Q: The target is the flagellar protein FliL from Pirellulaceae: MLLIGVTSGCGTPHVQAEKDAKDMPDALVPVEVDLGKFDCTIPNPKTNSTILVDFHAFIKLPRYKSYELEPILKSHENRFRHDIVMRIRKFNRTALNEPDLTQLREALKASIDELLPENKIEMIGFYSFQFVEE

The starting minibinder is: MFKLDSILDSLIIEEKKLEETEDYEIYYIKYKSSKGKIKELIKIEFSLDNKDYIVFLHLKKDKNGNLKVYKVAIWAEDPEGNVTVGVYPLN

The predicted pose of the binder on its target:
Amino acid sequence: MLLIGVTSGCGTPHVQAEKDAKDMPDALVPVEVDLGKFDCTIPNPKTNSTILVDFHAFIKLPRYKSYELEPILKSHENRFRHDIVMRIRKFNRTALNEPDLTQLREALKASIDELLPENKIEMIGFYSFQFVEE
Amino acid sequence: MFKLDSILDSLIIEEKKLEETEDYEIYYIKYKSSKGKIKELIKIEFSLDNKDYIVFLHLKKDKNGNLKVYKVAIWAEDPEGNVTVGVYPLN
Repeated sequence: MLLIGVTSGCGTPHVQAEKDAKDMPDALVPVEVDLGKFDCTIPNPKTNSTILVDFHAFIKLPRYKSYELEPILKSHENRFRHDIVMRIRKFNRTALNEPDLTQLREALKASIDELLPENKIEMIGFYSFQFVEE
Repeated sequence: MFKLDSILDSLIIEEKKLEETEDYEIYYIKYKSSKGKIKELIKIEFSLDNKDYIVFLHLKKDKNGNLKVYKVAIWAEDPEGNVTVGVYPLN
């Protein structure tokens, strides 16, 4: 027995073939990718008020996919941020009170899907989130 | 001002306290989502390591009519007022 789980499989056969992101160590381990901080204003003409929403979003996805997504986010940063802001400006207070922030997470996911359709995102979370209506 | 305990409050259709102790409170809640659908969850409130937590266990019925948790949302507020949110699908 043995040991195949103990065979020199712990990265020992060092890559002698073409390397890509899926072949790297820990390729499937979920990692966090920072989506950035967003400050958005949402007008509410019905109440003559404005919602100020601030958040710092991140996602988790397998490491090999983070290598694909991060350069895309960097090269399309302005487009990505603009798209998110435009989607959020359509929200109302109800969307911001959701216990799972479904609309906000869907907006973030949709913008990322346009940049990398098979992104394998496992979760979307927030390092910070708050809003106020003034 | 944003306050952690105000999450969901305007969306609630039904709220039933299931358990309360010194350390935590547990509620069953029906609410109307932003898309107009009626949804059910368990809300758990507690404090740990100087943070205030709200955990939402999102429920749906399986084929046998049993309620199952399919998504967990975890909100935490630290003493400085910073709020974090993690949302974890379970399938």

A: Every structure and binding outcome here comes from computation, and none from experimental measurement.

Q: What does p.Tyr31Val/p.Val83His do to the binder? Tyr31 rests against target Pro99, and Val83 shares a backbone hydrogen bond with target Phe129.

A: It is predicted to diminish binding sharply. The mutant has no reliable placement on the target, so its contacts are unknown. Losing the ring against Pro99 could hurt, as could a polar residue at 83.

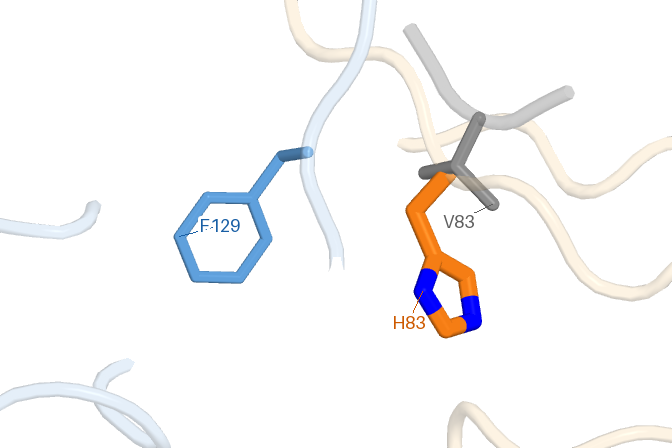
Binder mutation p.Val83His is overlaid on the earlier pose beside target Phe129, with the old side chain gray, the new one orange and the target blue. The close-ups each come from a single predicted structure, whose polar contacts are dashed; the description keeps to bonds found in a majority of the models.

Q: What about p.Phe2Val/p.Asp9Gln? Both sit in binder loops, Phe2 against target Gln130 and Phe131, Asp9 without a lasting contact.

A: The pair is predicted to be tolerated, with no gain, so the starting sequence remains the working design. Val2 still touches Phe131 and adds a backbone hydrogen bond to it, perhaps offsetting the lost Gln130 contact. Gln9 stays unengaged.

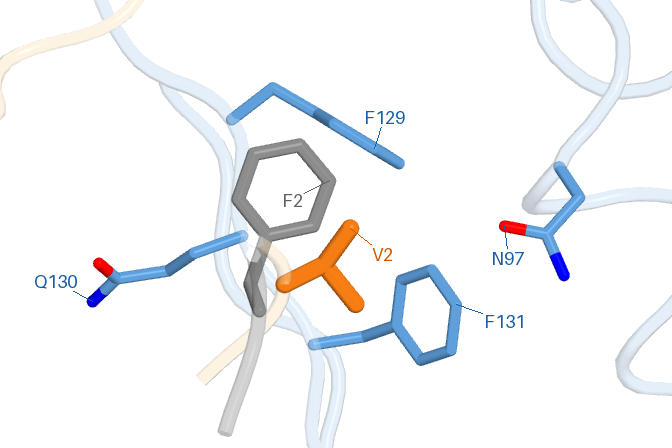
Binder mutation p.Phe2Val is shown with target Asn97, Phe129, Gln130 and Phe131.

Q: And p.Val83Lys/p.Val87Glu, in the binder's sixth strand? Val83 bonds to the backbone of target Phe129, while Val87 lies against target Asp100 and Arg105.

A: This mutant comes out far behind in the prediction, with no dependable pose. Both mutations put charge where a small hydrophobic side chain sits, and Asp100 may repel Glu87.

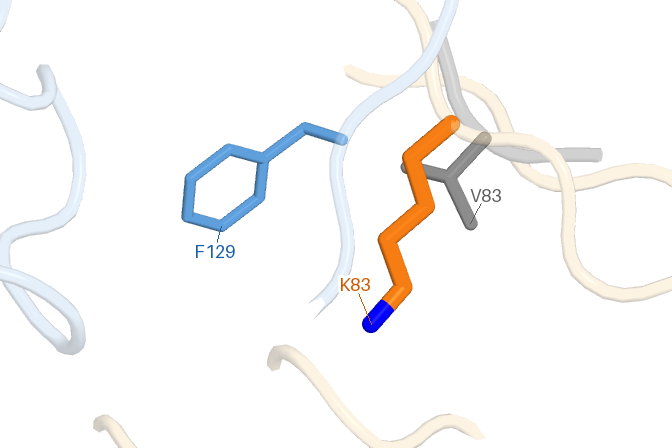
Binder mutation p.Val83Lys is overlaid on the earlier pose near target Phe129.

Q: How does p.His58Val fare? His58, in the binder's fourth strand, touches target Pro99 and Asp100.

A: On its own, it is predicted to be severely damaging. No convincing complex emerges. Valine is probably too short to replace the histidine ring against this target loop, and it also lacks the ring's polarity.

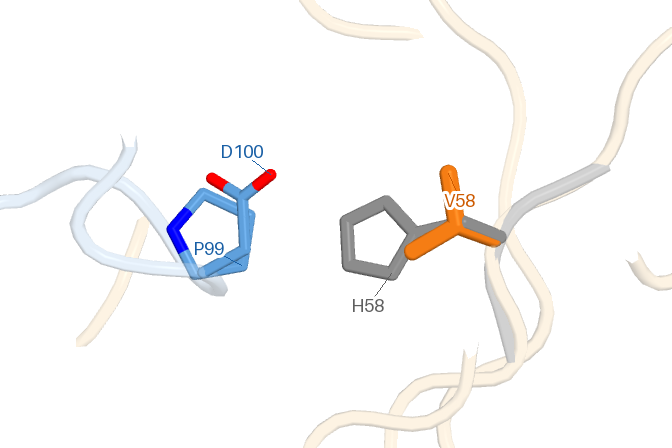
Binder mutation p.His58Val is overlaid on the earlier pose beside target Pro99 and Asp100.

Q: What happens with p.Leu8Asn/p.Val83Ile? Binder Leu8 touches target Pro99 and bonds backbone to backbone with target Asn97, as Val83 does with Phe129.

A: The mutant is inferior by the score, and its placement is uncertain. Polar asparagine may remove hydrophobic cover from Pro99, though the two mutations cannot be separated here.

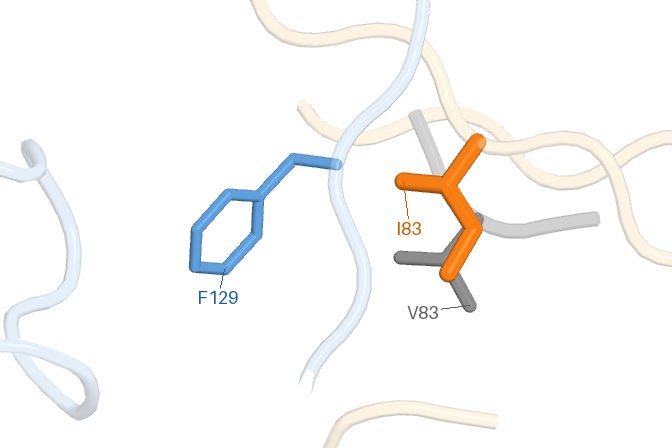
Binder mutation p.Val83Ile appears beside target Phe129.

Q: And p.Phe2Ile/p.Asn66Lys? Binder Phe2 meets target Gln130 and Phe131, while Asn66, in the fifth strand, has no stable target partner.

A: It comes out level in the prediction and is not kept. Ile2 retains the Phe131 contact and Lys66 gains none, suggesting that position 2 does not need an aromatic ring.

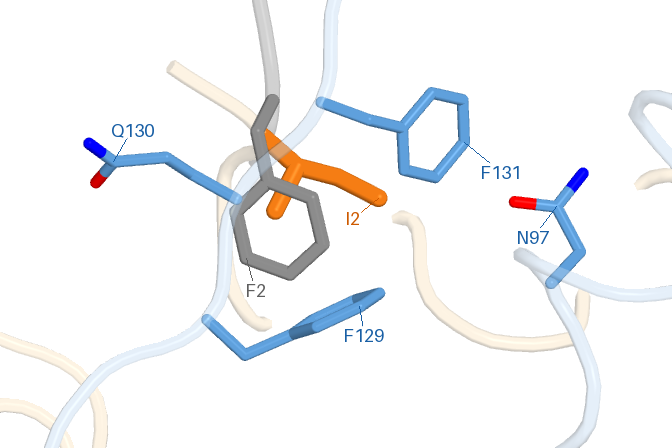
Binder mutation p.Phe2Ile is drawn with target Asn97, Phe129, Gln130 and Phe131.

Q: What of p.Val85Thr/p.Val87Glu? Binder Val85 nestles against target Leu101 and Phe126, pairing with the latter's backbone, and Val87 contacts target Asp100 and Arg105.

A: It is predicted to diminish binding greatly, leaving no trustworthy pose. Threonine may bring a hydroxyl into a hydrophobic patch. Glu87 now features in two poor mutants, which makes it suspect without isolating it.

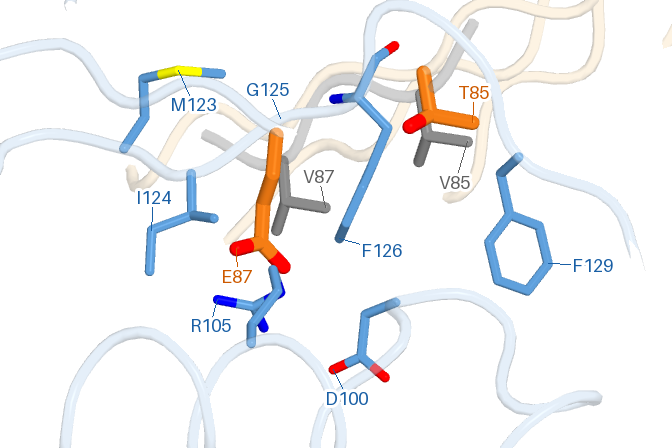
Binder mutations p.Val85Thr/p.Val87Glu are overlaid on the earlier pose, with target residues including Asp100, Arg105 and Phe126.

Q: How about p.Phe2Asn/p.Lys35Tyr? Binder Phe2 leans on target Gln130 and Phe131, and loop residue Lys35 forms a salt bridge with target Glu106.

A: This is predicted to boost binding greatly, and it becomes the working design. Tyr35 lies against target Gln103 and Glu106 and hydrogen-bonds to Glu106, while Asn2 has no persistent contact. Tyrosine plausibly helps by covering more of the target helix while keeping a polar link, but either mutation could contribute.

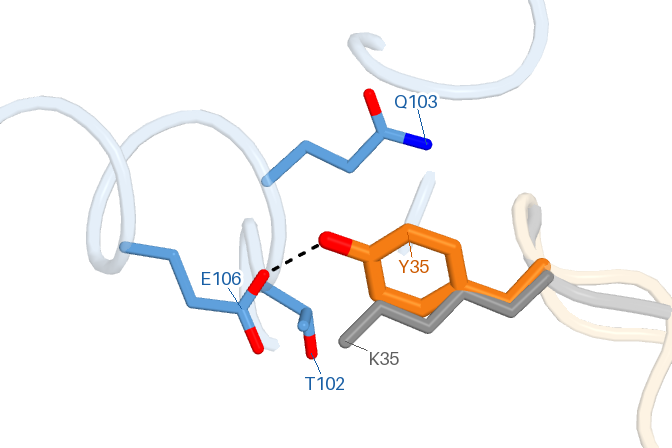
Binder mutation p.Lys35Tyr is shown with target Thr102, Gln103 and Glu106.

Q: What does p.Gly86Glu do? Gly86, in the binder's sixth strand, only grazes target Met123 and Gly125.

A: It is predicted to be advantageous and is carried forward. Glu86 reaches target Phe58 and Met123. No salt bridge appears, so the benefit may come from added packing, or from a strand made steadier by replacing flexible glycine.

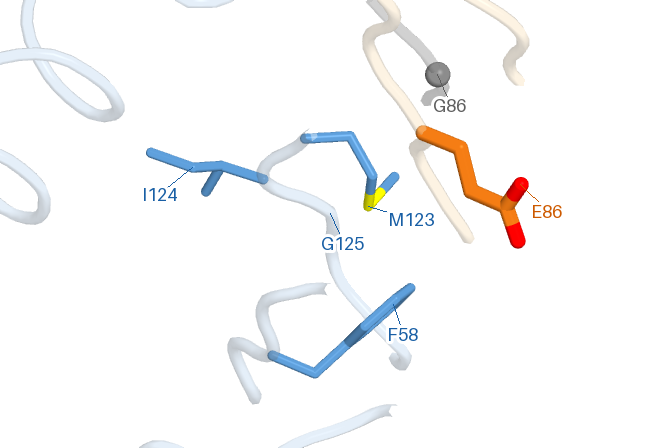
Binder mutation p.Gly86Glu appears with target Phe58, Met123, Ile124 and Gly125.

Q: And p.Val83Ile/p.Glu86Trp? Binder Val83 has its backbone bond to target Phe129, and Glu86 touches target Phe58 and Met123.

A: The mutant comes out behind the working design in the prediction. Both new residues keep those contacts, while a hydrogen bond to the backbone of target Tyr127 passes from binder Asn82 to Thr84. Bulky tryptophan may nudge the strand without finding new partners.

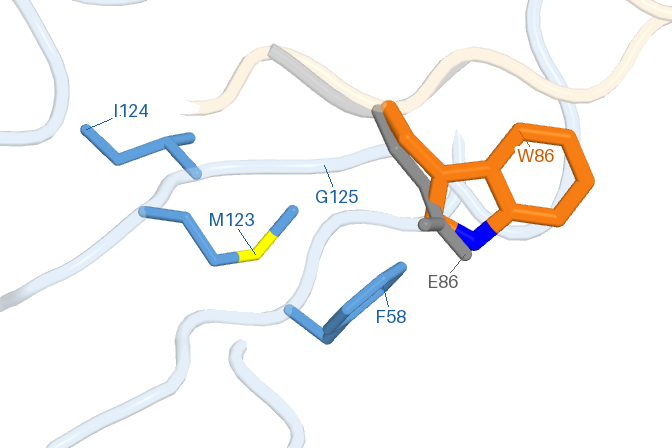
Binder mutation p.Glu86Trp is drawn with target Phe58, Met123, Ile124 and Gly125.

Q: What about p.Ser34Ile/p.Trp75Tyr? Binder Ser34 sits against target Thr94, Ala95 and Glu98, hydrogen-bonding to Glu98 and Gln103. Binder Trp75 touches target Pro99, Leu101 and Phe129, and hydrogen-bonds to Pro99's backbone.

A: It is far inferior by the score and cannot be placed reliably. Isoleucine lacks serine's hydroxyl and needs more room, while tyrosine cannot reproduce tryptophan's shape and bonding geometry. Either could explain the loss.

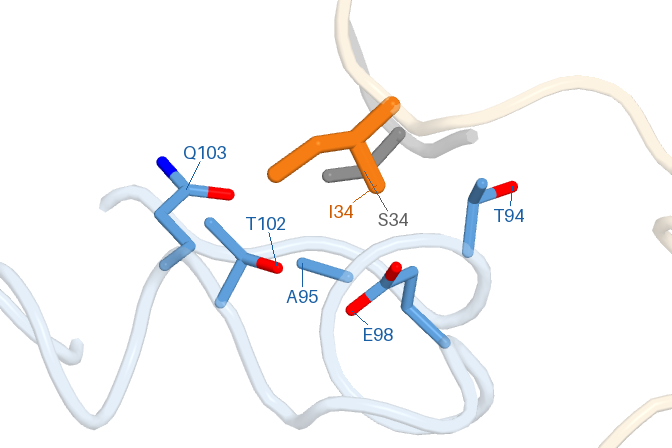
Binder mutation p.Ser34Ile is shown with target Thr94, Ala95, Glu98, Thr102 and Gln103.

Q: How does p.Ile7Val/p.Val83Ile fare? Binder Ile7 brushes target Asn97 and Pro99 from a loop, and Val83 pairs with target Phe129.

A: It comes out ahead in the prediction and becomes the working design. Val7 remains peripheral, and Ile83 keeps the backbone bond. Elsewhere, binder Met1 and Asn2 now meet target Gln130, and Asn2 pairs with the backbone of target Phe131. The benefit may therefore be indirect, through a better seated N-terminus.

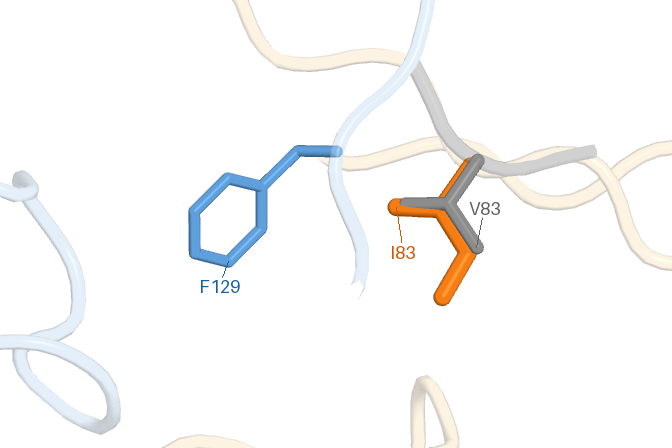
Binder mutation p.Val83Ile is drawn next to target Phe129.

Q: And p.Ser33Ala/p.Pro89Tyr? These binder strand residues make only glancing contact, Ser33 with target Glu98 and Pro89 with target Glu122.

A: The pair is predicted to be highly damaging, with no credible pose. Such light contacts do not explain it, though either residue might support the binder's own shape.

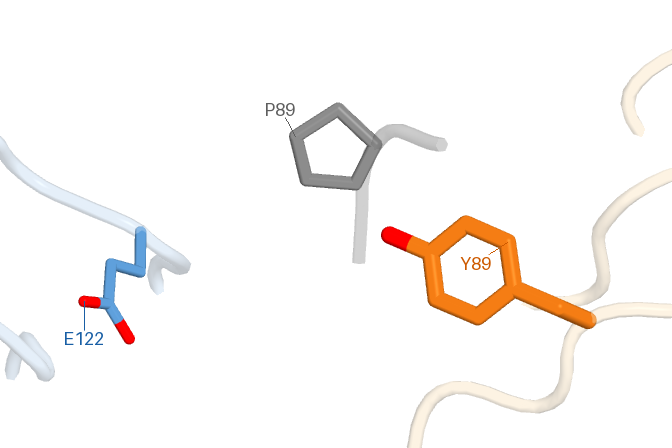
Binder mutation p.Pro89Tyr is overlaid on the earlier pose near target Glu122.

Q: What comes of p.Tyr31Asn/p.Pro89Leu? Binder Tyr31 presses on target Pro99, and Pro89 skims target Glu122.

A: This mutant falls far behind in the prediction, and its contacts cannot be read with confidence. Asparagine may leave Pro99 less covered, and leucine removes proline's backbone restraint, but their shares are unknown.

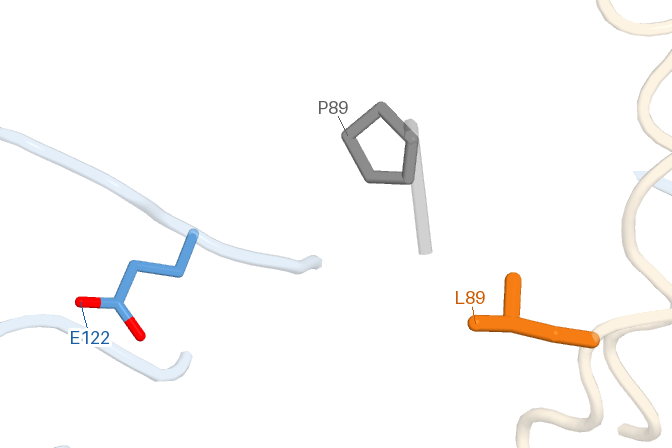
Binder mutation p.Pro89Leu is overlaid on the earlier pose beside target Glu122.

Q: What about p.Ser6His/p.Asn82Tyr? Binder Ser6 hardly reaches target Asn97, while Asn82 hydrogen-bonds to the backbone of target Tyr127.

A: It is predicted to diminish binding substantially. His6 stays marginal, Tyr82 holds no regular contact, and the binder's N-terminus loses its contacts with target Gln130 and Phe131. Losing asparagine's bond may loosen this end of the interface, although His6 could also matter.

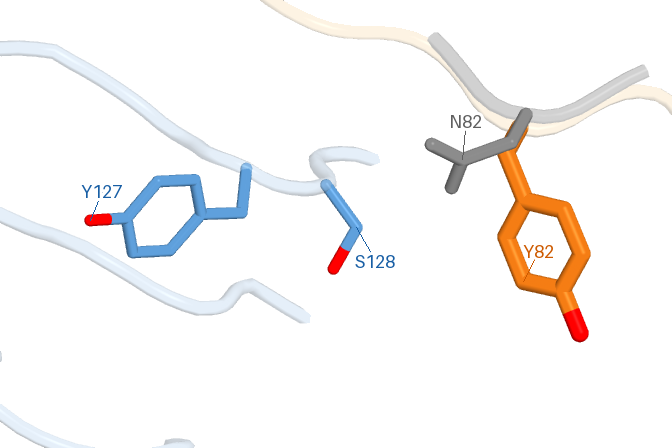
Binder mutation p.Asn82Tyr appears with target Tyr127 and Ser128.

Q: And p.Ile83Val alone? Binder Ile83 shares a backbone hydrogen bond with target Phe129.

A: The reversion is far inferior by the score. Val83 keeps that bond, but binder Met1 and Asn2 lose their hold on target Gln130 and Phe131. This isolates isoleucine's value in the working design, where its extra carbon may help seat the N-terminus. The earlier losing mutants with Ile83 may reflect their accompanying mutations or different backgrounds.

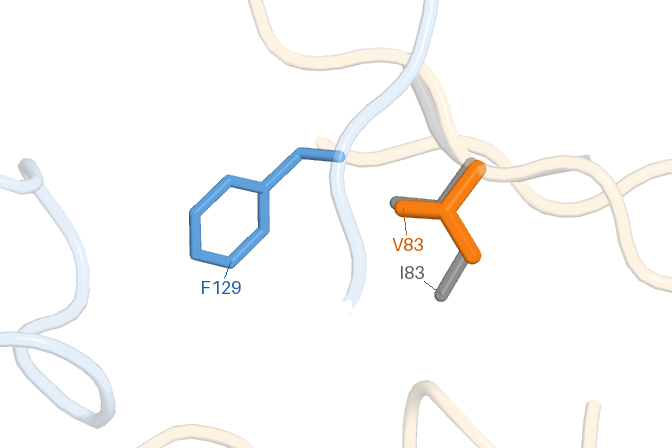
Binder mutation p.Ile83Val is shown beside target Phe129.

Q: How does p.Ser10Asp/p.Tyr35Arg do? Binder Ser10 grazes target Asn97. Binder Tyr35 covers target Thr102, Gln103 and Glu106, hydrogen-bonding to Glu106.

A: It is predicted to be tolerated, without improvement, so the working design stands. Asp10 only brushes target Arg93 and Asn97. Arg35 rests on Gln103 and forms a salt bridge with Glu106, which may compensate for the lost ring.

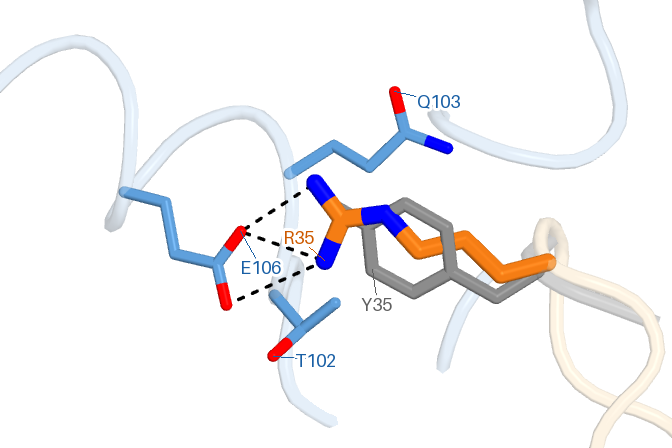
Binder mutation p.Tyr35Arg is drawn with target Thr102, Gln103 and Glu106.

Q: Which design is best overall?

A: The one carrying p.Phe2Asn/p.Ile7Val/p.Lys35Tyr/p.Val83Ile/p.Gly86Glu is far superior to the start by the score, and its interface is confidently predicted.

Its sequence is: MNKLDSVLDSLIIEEKKLEETEDYEIYYIKYKSSYGKIKELIKIEFSLDNKDYIVFLHLKKDKNGNLKVYKVAIWAEDPEGNITVEVYPLN

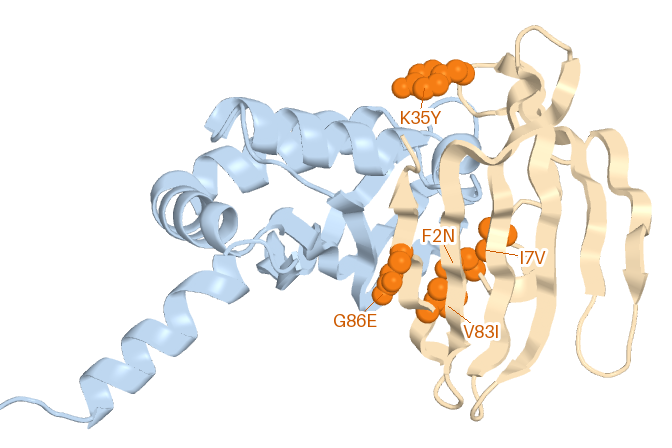
The whole final complex shows the target in pale blue and the binder in pale orange, with side chains that differ from the start as orange spheres.

Q: What does this target want from a binder?

A: The predictions favor hydrophobic and ring-bearing side chains around target Pro99, supplied by binder Leu8, Tyr31, Leu41, Phe56, His58 and Trp75, with the most direct evidence for His58. Nearby, binder Lys71 forms a salt bridge with target Asp100, and small, polar Ser34 bonds to target Glu98 and Gln103. Binder position 35 suits tyrosine, or apparently arginine, both of which touch target Gln103 while bonding to Glu106.

They also favor a binder strand that pairs with the backbone of target Ile124, Phe126 and Phe129. It carries hydrogen-bonding Asn82, branched hydrophobic Ile83, Val85 and Val87, and glutamate at 86 to reach target Phe58 and Met123. Binder position 2 accepts varied side chains.

The predictions disfavor valine at binder position 58 and, in the final design, at 83. With less certainty, because the mutations come in pairs, they argue against polar or charged residues at 8, 83, 85 and 87, bulkier ones at 34, 82 and 86, and replacing Tyr31, Trp75 or Pro89.